The site considered here on the Arabidopsis thaliana F-box protein At1g48060 poses a mixed chemical problem. Its phenylalanines offer nonpolar surface, but they lie among loops rich in charged and polar groups, so a binder must cover the rings without leaving their neighbours short of partners.

The target sequence is: MKPQEEEEKNENMARKRSKSSSSLSIPLDIATDIFLRLPAKSVVRFSCVAKHWSSITTAPYFTNSFETRPNLLFFFKEADRFFVVTVPKPNRRPNESVSHTSSQILDSYQTPYPKHSCFTIKTESVHGLICFQRGTKPIVWNPTMRKFKPLRKPDKSWESLTVFLGYDPLERTHKVVAMPCDKASDECRILTLGSADQESWRTVKTNYKHHPSRGNRKNNYGPCRCINGVLYYLAEIDRHRLIGKFAFLGHSNVKNSLPMWVLEGEKKGEWSTYNFLPLSHYDRRLEFHFKLIGITNDGELIYVPNTVFKTFEVIYIDPIRKTFSLVKYEGVADKGFRQRNGLGEDKPLRGIQYSPNHVETLLSL

The starting binder is a nanobody of 122 residues: DVQLVESGGGLVQPGGSLRLSCVASGFTFDSYSMGWVRQAPGKGLEWVSDISYSGDTAYAESVKGRFAISRDNAKNTLYLQMNRLKPEDTAVYYCAAEIEITWSNEYEFDYAGQGTQVTVSS

Computed backbone of the complex, before any changes:
Amino acid sequence: MKPQEEEEKNENMARKRSKSSSSLSIPLDIATDIFLRLPAKSVVRFSCVAKHWSSITTAPYFTNSFETRPNLLFFFKEADRFFVVTVPKPNRRPNESVSHTSSQILDSYQTPYPKHSCFTIKTESVHGLICFQRGTKPIVWNPTMRKFKPLRKPDKSWESLTVFLGYDPLERTHKVVAMPCDKASDECRILTLGSADQESWRTVKTNYKHHPSRGNRKNNYGPCRCINGVLYYLAEIDRHRLIGKFAFLGHSNVKNSLPMWVLEGEKKGEWSTYNFLPLSHYDRRLEFHFKLIGITNDGELIYVPNTVFKTFEVIYIDPIRKTFSLVKYEGVADKGFRQRNGLGEDKPLRGIQYSPNHVETLLSL
Amino acid sequence: DVQLVESGGGLVQPGGSLRLSCVASGFTFDSYSMGWVRQAPGKGLEWVSDISYSGDTAYAESVKGRFAISRDNAKNTLYLQMNRLKPEDTAVYYCAAEIEITWSNEYEFDYAGQGTQVTVSS
């Protein structure tokens, strides 16, 4: 190729990029605002189209500002595949006490299941990240970016541990907290994600010797435990990171109420107890097919099916307003979903894990 | 106090039929999804069929078109009609409530019976 022809071709490409960049650079703040409102998969796709757009969407300013509305994330294993689905939380209907609606899924994908992995314990979704345990090795997952990051063991001498995931809003960083769970301890290990120093565990003292207890299948929706009536989940460097409503849904033998403990006021450590009607109050036939998995940021109880046959339905209950909402999500477990994902014709989906309050994040692990 | 009692197993020739029954007590039967799993000699558990609390049915590919699951909520009874039986259908068949699988590929149940033997041989 002659130098003049290559220079002319490069000049035409630069002119085309310059014209496109000039259009976006003139409304640069507008382009950034547009990207911040797009779904994460659209942002990723646009970042592959132009280098200028990639520099905007990968900048720390953008990734720290990008956040979608909270959704319900669920995932399951089938054969050697890992399936991930995101569904939207329904809009509120202020004048309805009972509603039945339909909605579409937001996104779905599949990936090879991590080999030799047994993910038996997970955290809640915290600012778009989830932490699993593989034995004593924590593994951080970003479902939006589809990345897993194994972490160093917190302590070589620990034979068992519980992991918590937190987010420091002042630093805008995630922190992984590990505690031994076979012996009471007044120490924990904390690791800050995204550190340039090869992310290392540091020791932090807690106010009391304790250990988290292990969960069971029916009452463990994350690595949170109640010890002597006190919810214990994130040991922190700064106590202000626990400000806000924290709720732990207690195990109940389910007579007439479902107890919930809510931490009131950060400095006093006071707990309030609230009792809510069980699912059987609203519909007795649903009680044993649906399980309570948590509470939305808006205070709604979330019930999900144990096994998904041909339809996927989720129940949202607002215990204050006494509303019951059943949402049927289209595009899950039906024929189209199964064909796109290579699943069996009508085999029930099982072993489903759910994460309420999930937001999309572009954070690079 | 919860019981699931299977019956109807036995020895049958290839191509034959059997009807399994499972009588439930001690829980609210019509609120549970019910199903069958089987264990062939020297093998792990294999899912066979489910019927949801709302009546949706599902079948393993190896039995589809030959087996039919049904329930009678008035009698608290789960059924499995097995037609055109093959030697590979030989197993202990278990009635179970709320069949689930762990991420380590182990089956879990809210309740399960003691099983009934089905043998298909000449």

Numbering is sequential along each chain and follows no antibody scheme. All structures and binding effects are computational estimates that experiments have yet to test. Each mutant is compared with its parent, the best design so far.

The first mutant, S33A/A58G/E61D, changes Ser33 and Ala58, which rest on target Phe309 (Ala58 also on target Pro348), and Glu61, which has no stable contact. It is predicted to bind worse and is dropped. No reliable pose emerges to explain why.

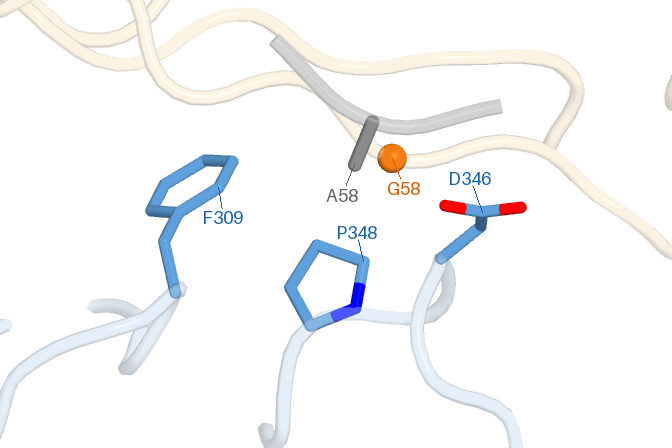
A58G beside target Phe309, Asp346 and Pro348, with the old side chain gray, the new orange and the target blue. Throughout, dashed lines are the polar contacts of just the one model drawn; the description keeps to bonds found in a majority of the models.

In S52Y/I99Q/D110Q, the original Ser52 lies against target Phe309, Ile99 hydrogen-bonds through its backbone to target Thr307 and Arg350, and Asp110 pairs with target Arg217. This mutant is predicted to bind worse, so the parent stays. Its pose is uncertain, leaving crowding by tyrosine or loss of the salt bridge as conjectures.

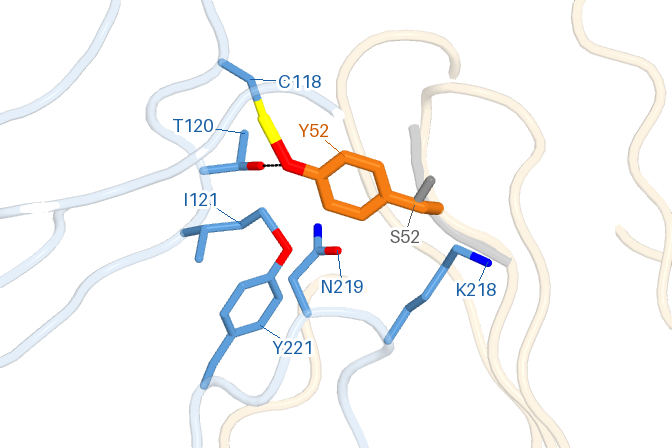
S52Y, with the parent overlaid on the mutant pose, near target Cys118, Thr120 and Tyr221.

A58G/E61D/S104D repeats two earlier changes and replaces Ser104, which grazes target Cys118. Predicted binding is essentially unchanged, and the parent is kept. Binder Tyr59 gains a backbone hydrogen bond to target Asp346, perhaps offsetting looser packing on target Phe309.

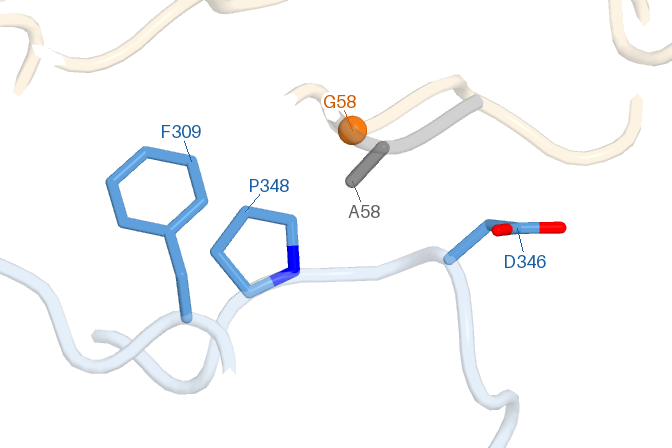
A58G with target Phe309, Asp346 and Pro348.

S33M/S52L/W103T replaces both serines on target Phe309, along with Trp103, which nestles among target Phe75, Phe76, Phe82 and Phe119. The combination is predicted to bind worse and is set aside. Threonine probably cannot fill the space of an indole, but with three changes and no dependable pose the cause remains open.

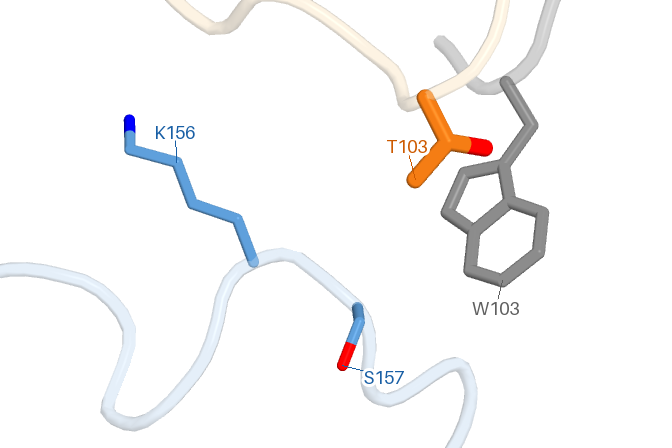
W103T, with the parent overlaid on the mutant pose, near target Lys156 and Ser157.

A58G/E61D/E98Q/S104D extends the third mutant to Glu98, which hydrogen-bonds to target Asn306. It is predicted to bind better, and all four changes carry forward. Gln98 bonds to the backbone of target Phe288, and Asp104 pairs with target Arg217. Only E98Q separates this mutant from the third, so it makes the difference in this background, possibly because a neutral amide is easier to bury than a carboxylate.

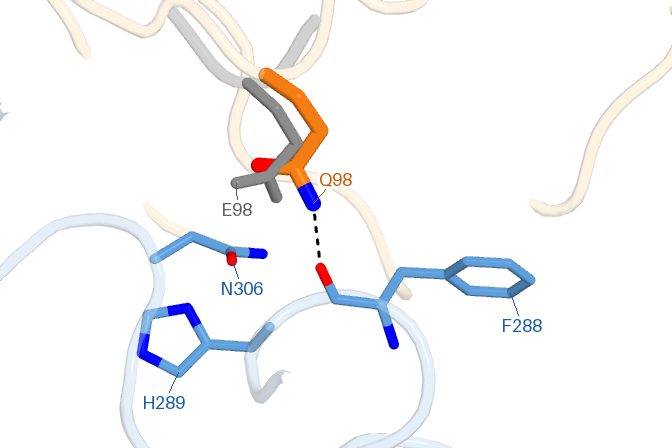
E98Q among target Phe288, His289 and Asn306.

D50E/D104E/N105G/Y107W lengthens the acids paired with target Arg350 and Arg217. It also replaces Asn105, which brushes target Lys77, and Tyr107, which has no steady partner. Predicted to bind better, it becomes the parent. Both salt bridges persist, Gly105 makes no lasting contact, and Trp107 lies against target Arg350. An indole against arginine is a plausible source of the gain, although that change is not isolated.

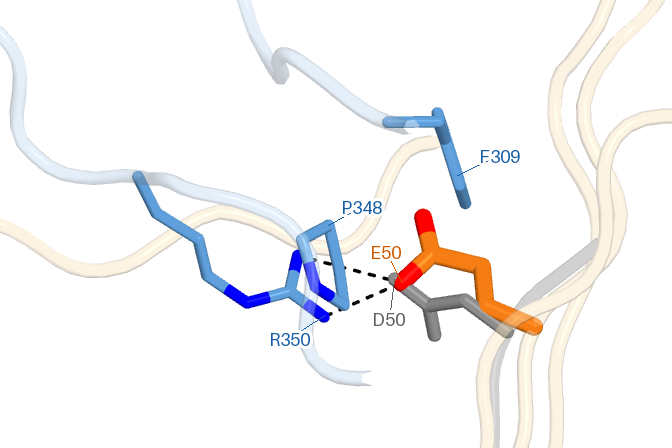
D50E beside target Phe309, Pro348 and Arg350.

Y53I/Y59N removes two tyrosines: Tyr53 contacts target Arg285, Leu286 and His289, while Tyr59 shares a backbone bond with target Asp346. The mutant is predicted to bind worse and is discarded. Ile53 keeps only the histidine contact and Asn59 scarcely reaches the aspartate, suggesting that one or both rings help seat the binder.

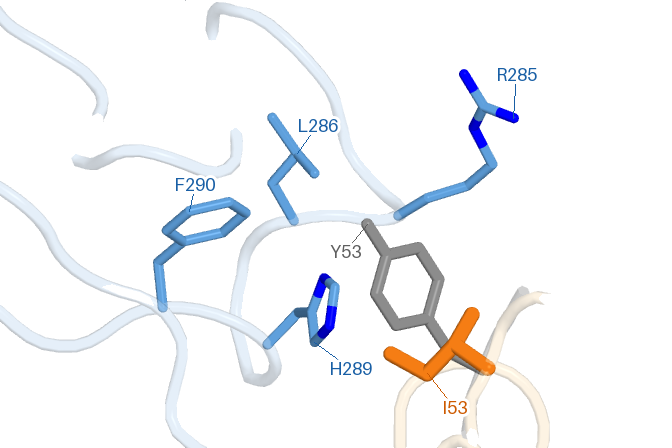
Y53I with target Arg285, Leu286, His289 and Phe290.

E100D/E108Q shortens Glu100, which rests on target Asn306, and neutralizes Glu108, a partner of target Arg217. The prediction hardly moves, so neither change is kept. Asp100 pairs with target Lys218 and Gln108 hydrogen-bonds to the arginine, apparently an even trade.

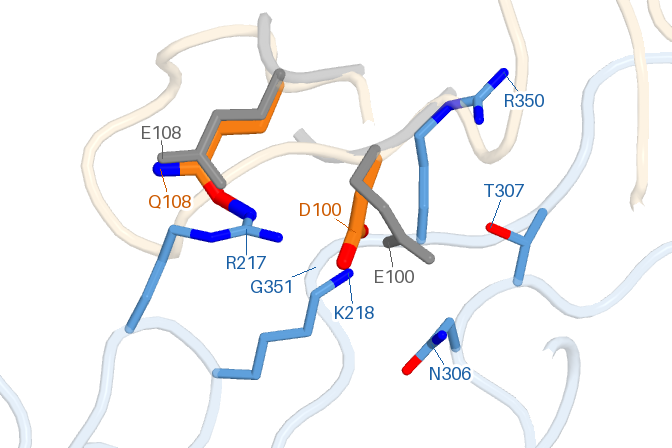
E100D/E108Q near target Arg217, Lys218 and Asn306.

E50D/S54Y restores the shorter acid at target Arg350 and enlarges Ser54, which skims target Arg285. This pair is predicted to bind slightly better and is adopted. Asp50 retains the salt bridge, and Tyr54 only brushes target His289 and Phe309. The benefit may be indirect, since binder Ile99 and Glu100 gain hydrogen bonds to target Thr307.

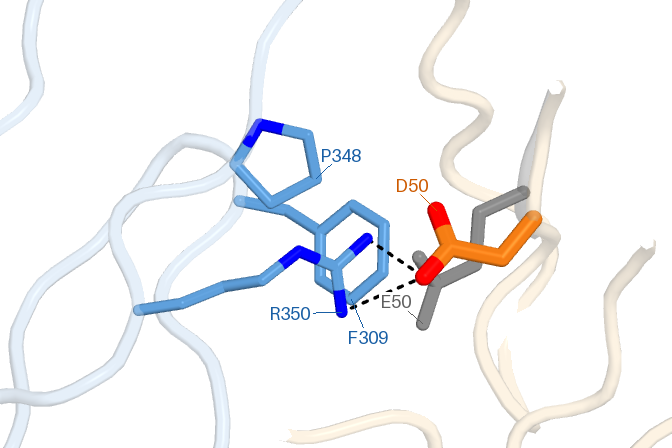
E50D beside target Phe309, Pro348 and Arg350.

S33V/Y54R/E108Q changes three lightly engaged residues: Ser33 and Tyr54 near target Phe309, and Glu108 near target Arg217 and Lys218. It is predicted to bind about as well as the parent, which stays. Val33 packs against target His289 and Phe309, and Arg54 pairs with target Glu313, but lost bonds to target Thr307 may cancel these gains.

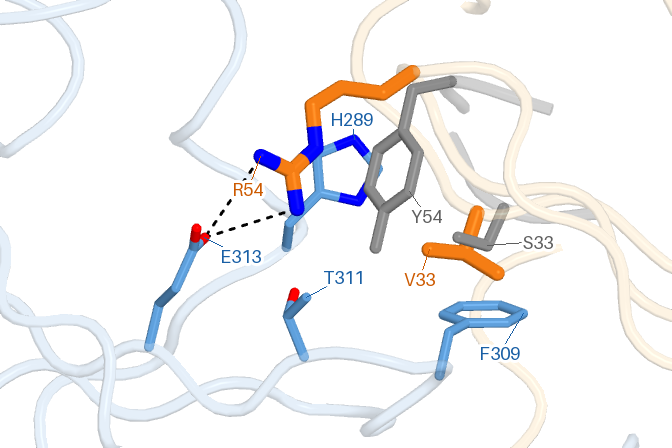
S33V/Y54R among target His289, Phe309 and Glu313.

S33L/E100S enlarges the same serine and trims Glu100, which contacts target Asn306 and bonds to target Thr307. The result is predicted to bind far worse and is rejected. Leu33 presses on target Thr307 and Phe309, while binder positions 99 and 100 lose their bonds to that threonine. Leucine may crowd the loop, serine may be too short to reach it, or both.

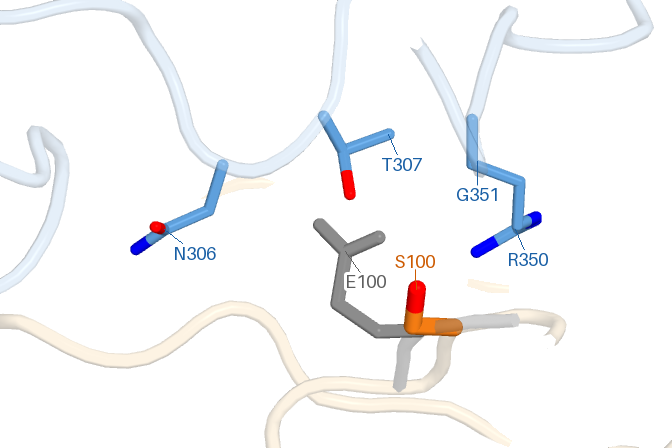
E100S near target Asn306, Thr307, Arg350 and Gly351.

Y54S/E100Q removes the lightly touching Tyr54 ring and converts Glu100, at target Thr307, to its amide. Predicted binding is similar, and the parent remains. Ser54 has no stable partner, but Gln100 still contacts target Asn306 and bonds to the threonine, suggesting that this position needs no charge.

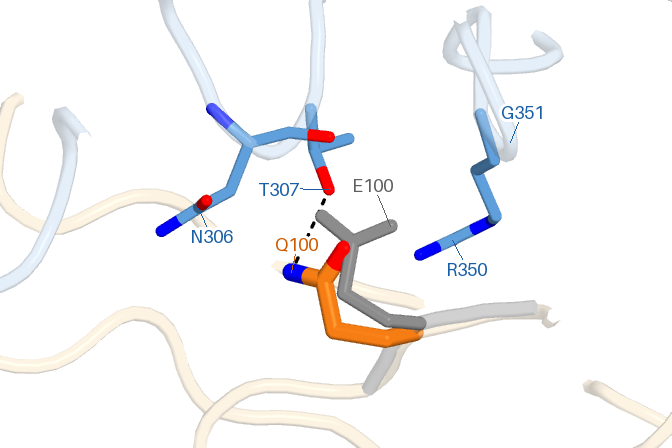
E100Q near target Asn306, Thr307, Arg350 and Gly351.

D30S/Y54R/E108T replaces Asp30, which pairs with target Arg284, and the loosely engaged Tyr54 and Glu108. No real change in binding is predicted, and nothing carries forward. Arg54 bonds to target Thr311 and Glu313 while Ser30 loses contact, so one salt bridge may simply replace another.

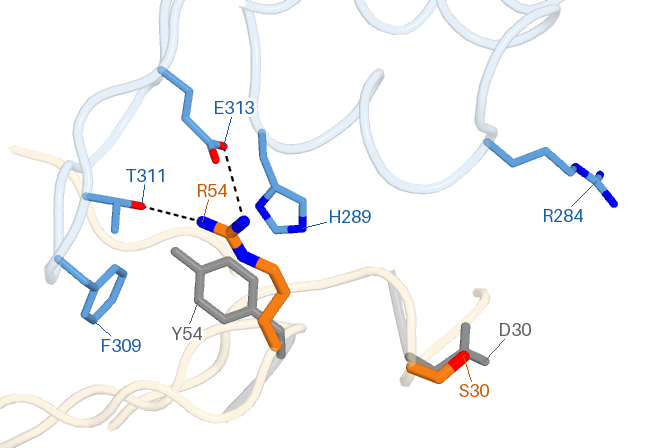
D30S/Y54R with target Arg284, Thr311 and Glu313.

Y54R/E108T changes those two marginal contacts while leaving Asp30 intact. It is predicted to bind slightly better and becomes the parent. Arg54 again pairs with target Glu313, and Thr108 has no steady contact. Comparison with the preceding mutant suggests a small contribution from Asp30, presumably through its salt bridge.

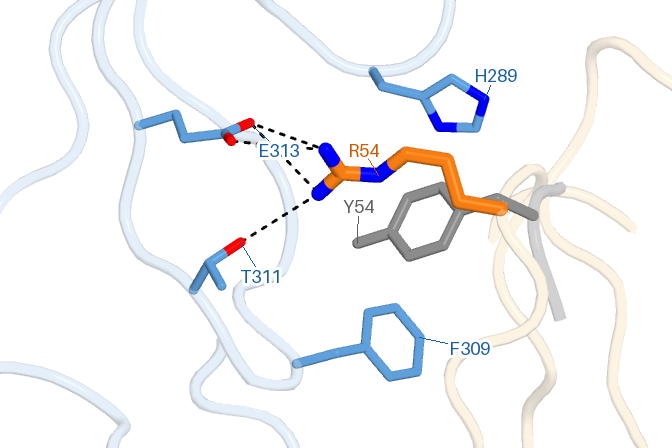
Y54R among target His289, Phe309, Thr311 and Glu313.

Q98H/T108Q exchanges Gln98, which lies on target Phe288 and bonds to its backbone, and the unengaged Thr108. The mutant is predicted to bind comparably and is not retained. His98 bonds to target Asn306 instead, and Gln108 stays free. Because the original Glu98 also bonded to that asparagine, removing negative charge here may matter more than the choice of partner.

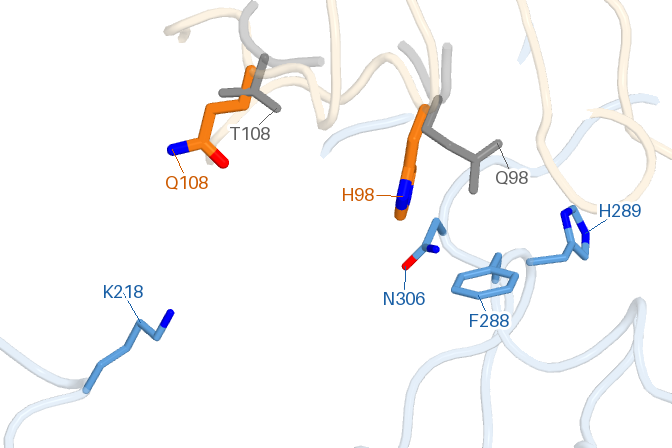
Q98H/T108Q with target Lys218, Phe288 and Asn306.

S52L/Y53W/W103Q alters Ser52 on target Phe309, Tyr53 on target Arg285 and His289, and Trp103 in the target's phenylalanine cluster. This mutant is predicted to bind far worse, and the parent stands. Leu52 and Trp53 keep their predecessors' partners, whereas Gln103 loses target Phe75, Phe76, Lys77 and Phe82. The missing indole is the likeliest cause, although both mutants lacking it also carry S52L.

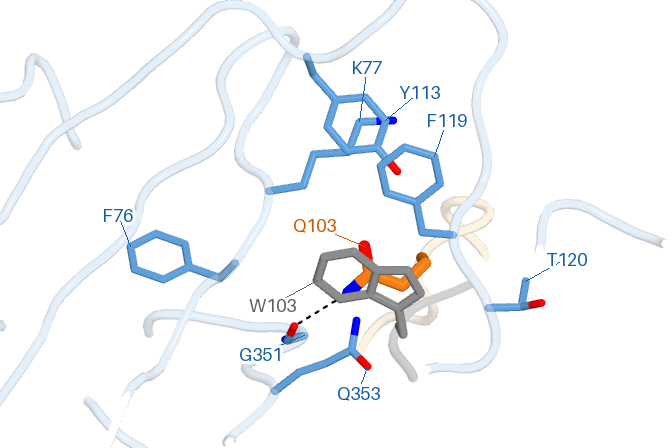
W103Q among target Phe76, Lys77, Phe119 and Gly351.

Y32I changes only Tyr32, which rests on target Phe288. Binding is predicted to be much the same, so the tyrosine stays. Ile32 covers the same ring, implying that nonpolar bulk suffices here.

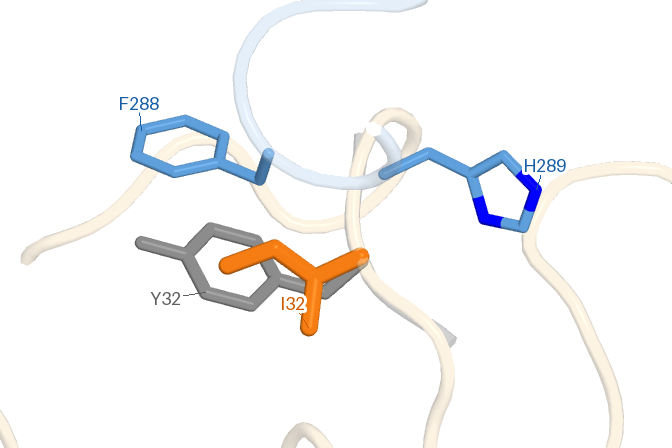
Y32I beside target Phe288 and His289.

The best design overall is therefore the Y54R/E108T mutant, which differs from the start by S54R/A58G/E61D/E98Q/S104E/N105G/Y107W/E108T. It is predicted to bind far better than the starting nanobody, with moderate confidence in the modelled interface.

Its sequence is: DVQLVESGGGLVQPGGSLRLSCVASGFTFDSYSMGWVRQAPGKGLEWVSDISYRGDTGYADSVKGRFAISRDNAKNTLYLQMNRLKPEDTAVYYCAAQIEITWEGEWTFDYAGQGTQVTVSS

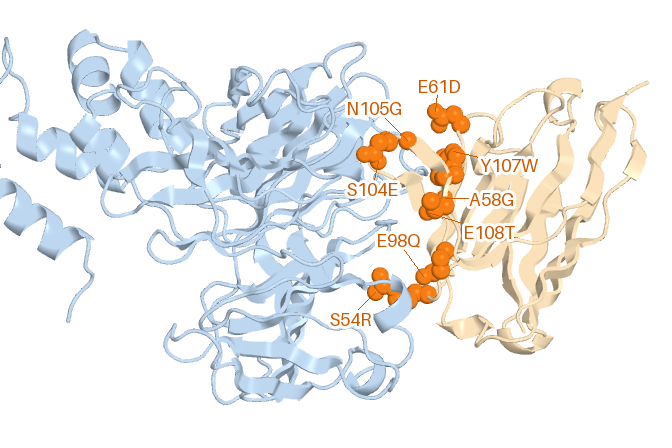
The whole final complex, with the target pale blue, the binder pale orange and side chains that differ from the start as orange spheres.

For this target, the predictions favor a binder built around three aromatic residues: Trp103 among target Phe75, Phe76 and Phe82, Tyr53 against target Arg285 and His289, and Trp107 on target Arg350. Around them they favor complementary charges, with binder Asp50, Asp30 and Arg54 facing target Arg350, Arg284 and Glu313, respectively. Binder position 98 does best with a neutral hydrogen-bonding side chain, glutamine or histidine. Position 100 accepts glutamate, glutamine or aspartate, position 32 accepts tyrosine or isoleucine, and position 108 is permissive. The cautions rest on combined changes and are less certain: the predictions disfavor replacing Trp103 with a smaller polar residue, removing Tyr53 and Tyr59 together, shortening position 100 to serine, and placing leucine or larger side chains at positions 33 and 52 beside target Phe309.